The target is a bacterial GyrI-like domain-containing protein.

Target sequence: MNVDILTKASFSVIGKEGSGLASDGMQWVPPLWREAEAHFDEIAQLAKYDDQGRILGLWGAMTDPGHAFKPWASHGKYLAGVEVEHGAEAPVGWCQWTIPAFRFVVAPCSKADYASVFHAVLDEYFPAHGHVLAGAVQECYADGGGDTLALYFPIERL

Starting minibinder: SREERAEEAYRRAREELERALERSEGRPPEEAKREIVEALRRYLEAKAEVEGPDDYRAYYWIFALSMWLSSGYYALEALRELARLYLR

Predicted starting complex, target first:
Amino acid sequence: MNVDILTKASFSVIGKEGSGLASDGMQWVPPLWREAEAHFDEIAQLAKYDDQGRILGLWGAMTDPGHAFKPWASHGKYLAGVEVEHGAEAPVGWCQWTIPAFRFVVAPCSKADYASVFHAVLDEYFPAHGHVLAGAVQECYADGGGDTLALYFPIERL
Amino acid sequence: SREERAEEAYRRAREELERALERSEGRPPEEAKREIVEALRRYLEAKAEVEGPDDYRAYYWIFALSMWLSSGYYALEALRELARLYLR
């Protein structure tokens, strides 16, 4: 399995927030994306764009219930959103999160291998390299990328 | 004790998942998938109870399973392979 290790400075996202049981993720997470997509025009001016005009960061952000960006346990919080400039204000109906700076193991994946990539990173790669999660996993989707994403596994809080 | 009950529940959930995998042969795919998903979810929940809060892997496995199922990108054999990974 090919992964990259990179450092990412603290960054901000605006999106639709929810919380729930990890075991119920399929019930409460997809609706957040549907709401964010249906109402995207309300925040389109706040999103960062690359030089191709694509949304720079489509984030499935995650944090613990205490909002300290610790790994999930039985409950978690999720935000379906877009990367924005630091200090951007979320309109009514939207939430803003600031993800701390971390060093990440970044694993490419597709929707088809989502669960197996989680297993391979946390159960195989991490033990082989002496890593332990230092924070909540983050998802980064490509604008117009269909079924592809990158999973960001924090290994050091900066 | 609570710990003994959790360990017994985990052993039972493991056996139920193994039986669901065995029964999946020759059955209608959607029925087999439903049975394996149910057994796998119970197994991972029981595993998380035994392994404790320091093992975030079980919760991420449970979440990843939930999200994978919602994507619609699974066939019966892919689900069998995933269940076998988690049993190891």
């Amino acid at each position: 399995m090919n992964v990259d290790i990179l450092t990412k400075a603290s960054f901000s996202v605006i999106g639709k927030e929810g919380s729930g049981l990890a075991s119920d993720g399929m019930q409460w997470v997809p609706p957040l994306w549907r709401e964010a997509e249906a109402h995207f025009d309300e925040i389109a001016q706040l999103a960062k764009y690359d030089d191709q005009g694509r949304i720079l960061g489509l984030w499935g952000a995650m944090t613990d219930p205490g909002h300290a960006f610790k790994p999930w346990a039985s409950h978690g919080k999720y935000l379906a959103g877009v990367e924005v400039e630091h200090g951007a204000e979320a309109p009514v109906g939207w939430c803003q999160w600031t993800i701390p700076a971390f060093r990440f193991v970044v694993a490419p994946c597709s929707k088809a291998d989502y669960a197996s990539v989680f297993h391979a990173v946390l159960d195989e790669y991490f033990p082989a390299h002496g890593h332990v999660l230092a924070g909540a996993v983050q998802e980064c989707y490509a604008d117009g990328g269909g079924d592809t994403l990158a999973l960001y596994f924090p290994i050091e809080r900066l | 004790s609570r710990e003994e009950r959790a360990e017994e529940a985990y052993r039972r959930a493991r056996e139920e998942l193994e039986r669901a995998l065995e029964r999946s042969e020759g059955r209608p795919p959607e029925e087999a998938k439903r049975e394996i998903v149910e057994a796998l979810r119970r197994y991972l929940e029981a595993k998380a109870e035994v392994e404790g809060p320091d093992d975030y892997r079980a919760y991420y496995w449970i979440f990843a399973l939930s999200m994978w199922l919602s994507s619609g990108y699974y066939a019966l054999e892919a689900l069998r392979e995933l269940a076998r990974l988690y049993l190891r």

All structures and binding outcomes here are computed predictions, not measurements.

## Trp68→Tyr

In the binder's third helix, Trp68 rests against target Ala112 and Ala115 and hydrogen-bonds to the Ala112 backbone. What does Trp68→Tyr do?

Result: The variant ranks worse and is dropped. Tyrosine keeps only the packing on Ala112, suggesting that the larger indole is better shaped to cover both alanines while donating a hydrogen bond.

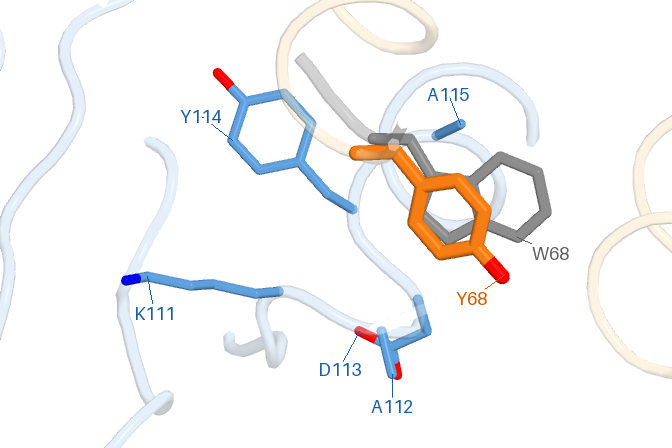
Trp68→Tyr near target Ala112 and Ala115, with the old side chain gray, the new one orange and target residues blue. Each close-up shows one of several predicted models, with close polar atoms joined by dashes; only those that persist from model to model count as bonds in the text.

## Trp61→Tyr

Binder Trp61, on the same helix, touches only target Asp123. How does Trp61→Tyr compare?

Result: Predicted affinity rises sharply, and this variant becomes the parent sequence. Tyr61 lies against target Phe118, His119, Leu122 and Asp123, and hydrogen-bonds to the aspartate. The slimmer ring probably fits this target helix better, offering its hydroxyl to the carboxylate.

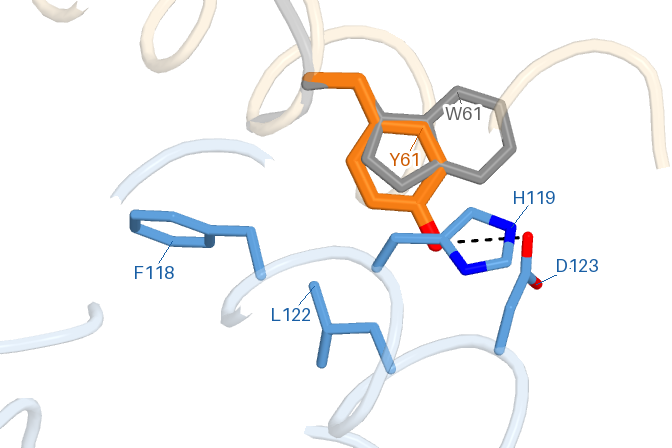
Trp61→Tyr with target Phe118, His119, Leu122 and Asp123.

## Phe63→Trp and Ser66→Glu

Binder Phe63 sits among target Ala22, Gly25, Val29, Met62 and Trp72, while Ser66 hydrogen-bonds to the backbone of target Ser23, Gly25 and Met26. What follows from Phe63→Trp with Ser66→Glu?

Result: The pair is predicted to boost binding, and both mutations join the parent sequence. Trp63 leaves Ala22 but adds target Met26, Tyr78 and Tyr114, hydrogen-bonding to the last. Glu66 only grazes the target, and binder Met67 loses some packing. A better-filled hydrophobic pocket may outweigh those losses, though neither mutation is tested alone.

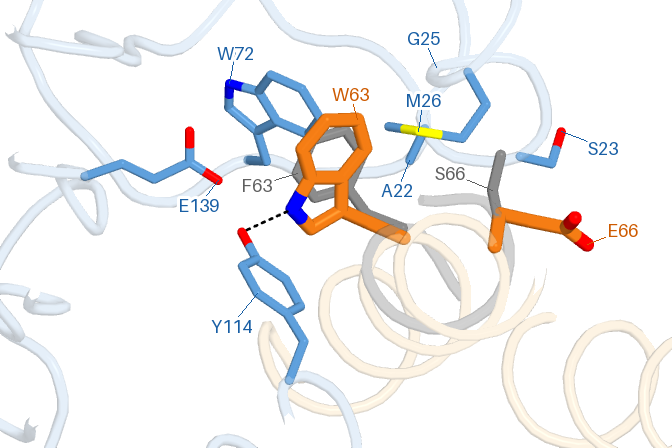
Phe63→Trp and Ser66→Glu with target Ser23, Met26, Trp72 and Tyr114.

## Ala64→Thr and Tyr86→Phe

Binder Ala64 nestles against target Tyr114, Ala115 and Phe118, and Tyr86, in the fourth helix, meets target His119. How do Ala64→Thr and Tyr86→Phe fare together?

Result: This is a poorer predicted binder, so the parent sequence stands. Both positions keep their partners, but binder Trp63 and Trp68 each lose some packing. Branched threonine may crowd a snug spot, or the missing tyrosine hydroxyl may matter.

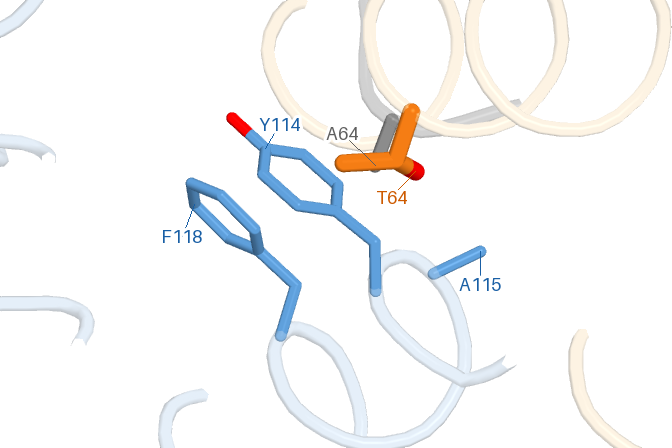
Ala64→Thr with target Tyr114, Ala115 and Phe118.

## Tyr56→Phe and Leu82→Gln

Binder Tyr56 contacts target Pro71, Leu122 and Leu133, and hydrogen-bonds to the Leu133 backbone. Leu82, in the fourth helix, touches target Ala115. What happens with Tyr56→Phe and Leu82→Gln?

Result: Predicted affinity falls steeply, and neither is kept. Phe56 retains the packing without the hydrogen bond, while Gln82 adds a bond to the backbone of target Ser116. The cost could come from the lost hydroxyl or from putting a polar amide in leucine's place.

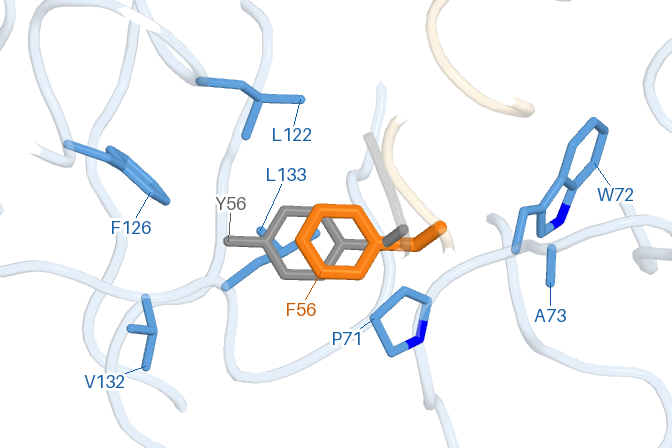
Tyr56→Phe with target Pro71, Leu122 and Leu133.

## Leu85→Ala

In the binder's fourth helix, Leu85 leans on target His119 and hydrogen-bonds to it through its own backbone. Does Leu85→Ala make a difference?

Result: The ranking is about the same, and the parent sequence keeps leucine. Alanine gives up the packing but preserves the backbone bond, so this side chain seems to contribute little.

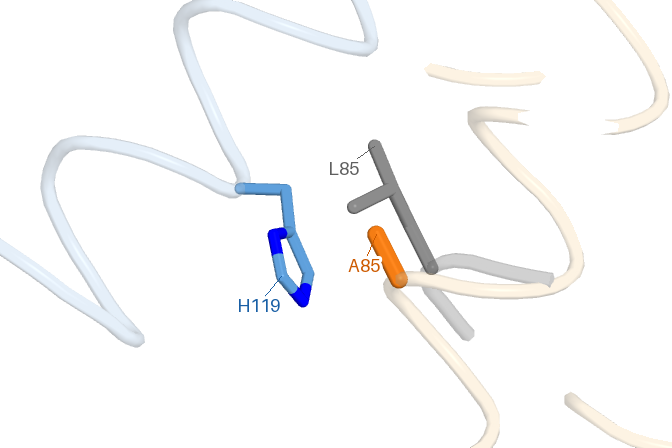
Leu85→Ala beside target His119.

## Arg57→Met and Tyr59→Leu

Binder Arg57 lies against target Leu122 and forms a salt bridge with Asp123, while Tyr59 covers target Ala73 and Ser74. What is the effect of Arg57→Met with Tyr59→Leu?

Result: The variant ranks far worse and is discarded. Its placement on the target is too uncertain to read contacts from. Methionine cannot form the salt bridge and leucine lacks the flat ring, so either could be responsible.

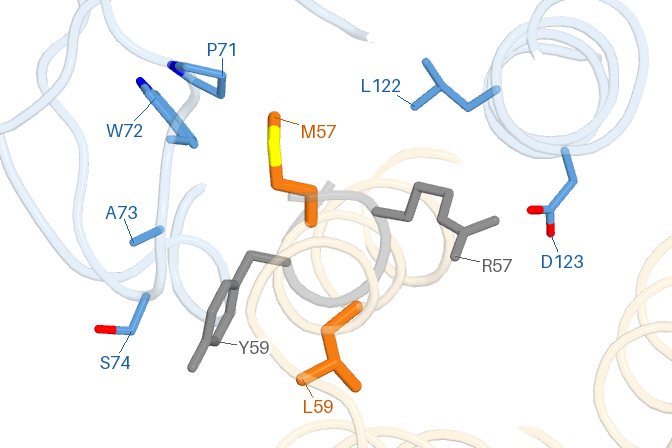
Arg57→Met and Tyr59→Leu, laid onto the parent's pose, with target Ala73, Ser74, Leu122 and Asp123.

## Tyr60→Phe and Ser70→Trp

Binder Tyr60 is surrounded by target Pro71, Trp72, Phe118, Leu133 and Val137, and hydrogen-bonds to the backbone of Trp72 and Val137. Ser70 touches target Met26. Where do Tyr60→Phe and Ser70→Trp lead?

Result: They are predicted to diminish binding greatly and are left behind. Phe60 loses both hydrogen bonds and the Trp72 contact, while Trp70 meets target Pro30 and Trp33 instead of Met26. Leaving pocket backbone groups without a partner is a plausible cost, but the bulk at 70 may contribute.

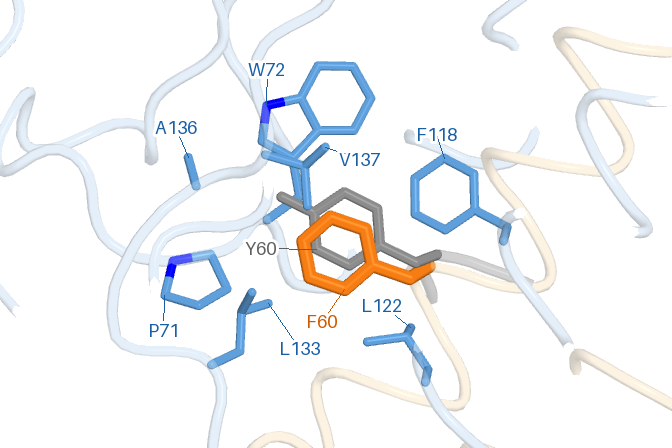
Tyr60→Phe with target Trp72, Phe118, Leu133 and Val137.

## Tyr56→Asn

Binder Tyr56 spans target Pro71, Leu122 and Leu133, with its hydrogen bond to the Leu133 backbone. What does the smaller side chain of Tyr56→Asn do?

Result: Predicted binding is essentially unchanged, so tyrosine stays. Asn56 leaves both leucines, keeps Pro71 and bonds to the backbone of target Trp72. The ring appears dispensable, perhaps provided that some backbone hydrogen bond is made, which Phe56 lacked.

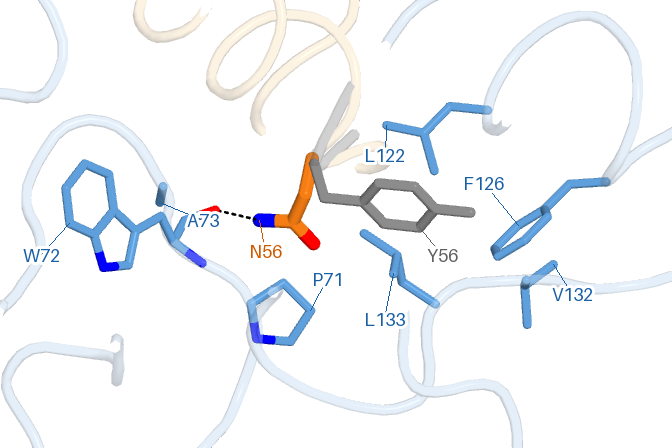
Tyr56→Asn with target Pro71, Trp72, Leu122 and Leu133.

## Leu65→Ala and Leu82→Tyr

Binder Leu65, in the third helix, just brushes target Ala115, and Leu82 packs against it. How do Leu65→Ala and Leu82→Tyr perform?

Result: This is a much poorer predicted binder, and it is not retained. Both positions meet Ala115 as before, so their contacts do not explain the drop. The mutations may disturb packing between the binder's own helices.

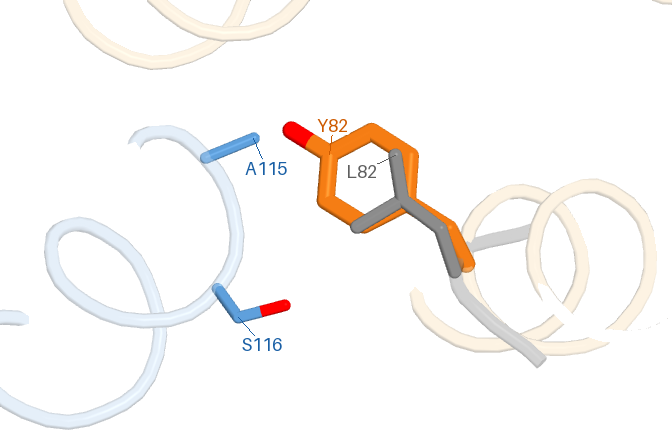
Leu82→Tyr with target Ala115 and Ser116.

## Tyr60→Asp

Binder Tyr60 occupies its largely hydrophobic pocket, tied to the backbone of target Trp72 and Val137. What comes of Tyr60→Asp?

Result: Predicted affinity drops sharply, and the parent sequence is unchanged. Asp60 reaches only target Phe118 and makes neither hydrogen bond. A short, charged side chain probably leaves the pocket unfilled and is costly to remove from water.

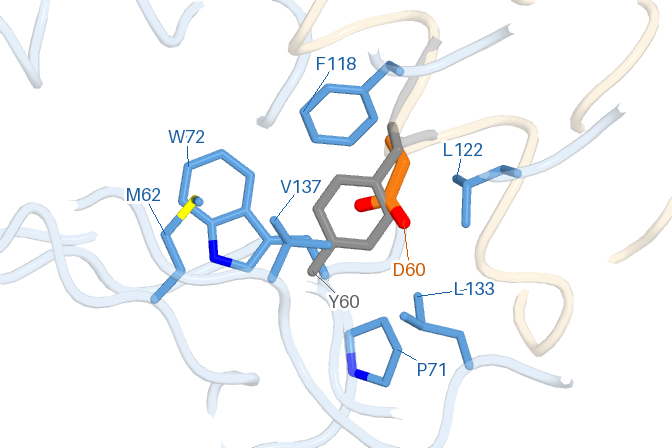
Tyr60→Asp with target Trp72, Phe118, Leu133 and Val137.

## Glu66→Arg and Ser70→Gly

Binder Glu66 skims target Ser23 and Met26, and Ser70 rests on Met26. What about Glu66→Arg with Ser70→Gly?

Result: The variant ranks worse and is set aside. Arg66 gains packing and a hydrogen bond to the backbone of target Ser23, while Gly70 nearly loses Met26. Glycine may loosen the helix, or the charge reversal may be unfavorable.

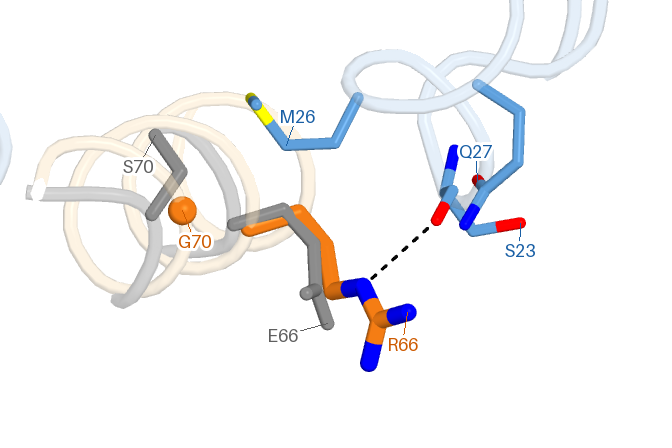
Glu66→Arg and Ser70→Gly with target Ser23 and Met26.

## Tyr61→His

Binder Tyr61 contacts target Phe118, His119 and Leu122, and hydrogen-bonds to Asp123. How does Tyr61→His rank?

Result: It comes out about level with the parent sequence, which keeps tyrosine. His61 loses Phe118 and Leu122 but holds His119 and the bond to Asp123. Trp61 had neither of these two interactions, suggesting that they matter most here.

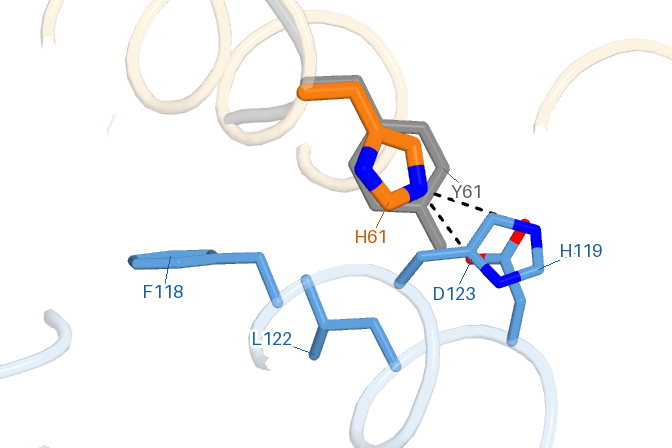
Tyr61→His with target Phe118, His119, Leu122 and Asp123.

## Glu66→Lys

Binder Glu66 makes only glancing contact with target Ser23 and Met26. What does Glu66→Lys do on its own?

Result: It is predicted to diminish binding greatly, so glutamate remains. Lys66 gains a hydrogen bond to the backbone of target Ser23, and the contacts offer no clear reason for the fall. Together with the arginine variant, this suggests that positive charge is unwelcome here.

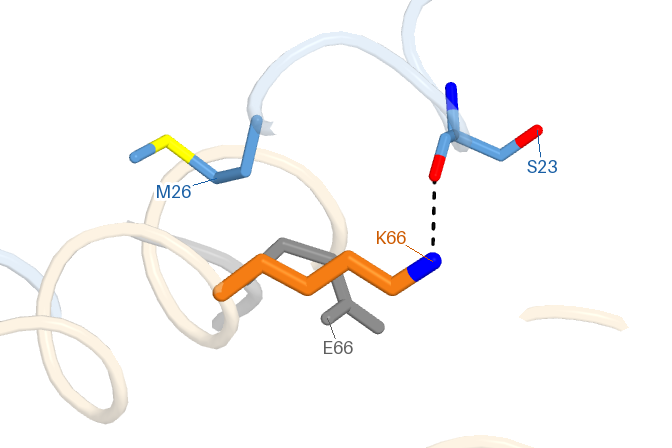
Glu66→Lys with target Ser23 and Met26.

## Ser71→Phe

At the end of the binder's third helix, Ser71 touches target Lys111. What changes with Ser71→Phe?

Result: The variant is a better predicted binder and becomes the parent sequence. Phe71 keeps Lys111 and adds target Tyr114. Its ring probably buries aromatic surface that serine cannot reach.

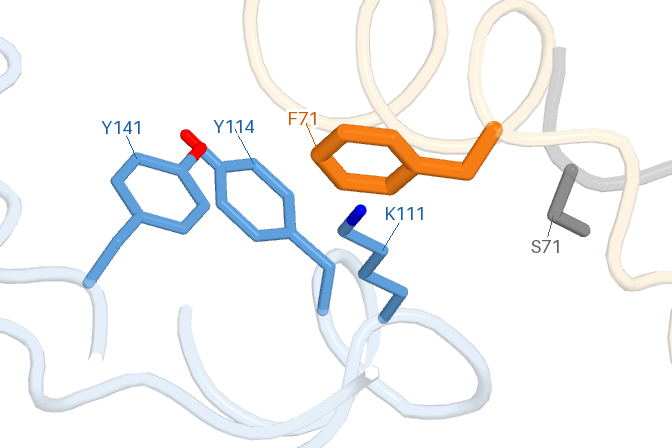
Ser71→Phe with target Lys111, Tyr114 and Tyr141.

## What the target wants

The best design carries Trp61→Tyr, Phe63→Trp, Ser66→Glu and Ser71→Phe. It ranks far better than the start, with a confidently predicted interface.

Final sequence: SREERAEEAYRRAREELERALERSEGRPPEEAKREIVEALRRYLEAKAEVEGPDDYRAYYYIWALEMWLSFGYYALEALRELARLYLR

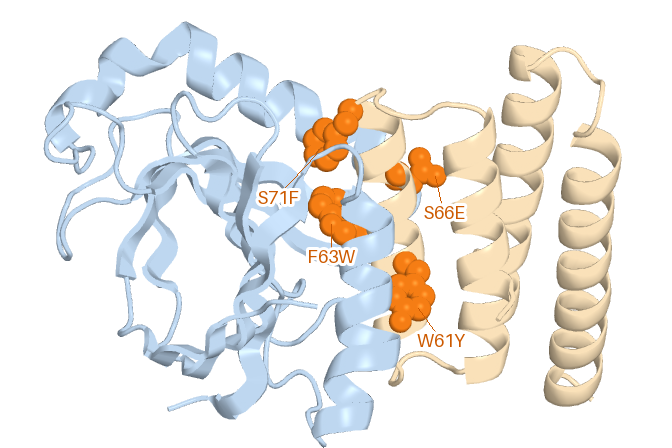
The final complex, with the target pale blue, the binder pale orange and side chains that differ from the start as orange spheres.

The predictions favor an interface carried by aromatic residues on the binder's third helix. Tyr60 fills a pocket and bonds to the backbone of target Trp72 and Val137. Position 61 suits tyrosine or histidine, able to meet target His119 and bond to Asp123. Trp68 covers target Ala112 and Ala115, and Phe71 reaches target Tyr114. Trp63, adopted alongside Glu66, occupies the pocket around target Val29 and Trp72.

Paired mutations argue less directly for keeping binder Arg57 with its salt bridge, Tyr59, small Ala64, Ser70, and leucines at 65 and 82. Position 56 tolerates asparagine, and 85 tolerates alanine. The predictions disfavor aspartate at 60, tryptophan at 61, tyrosine at 68, and lysine, perhaps any positive charge, at 66.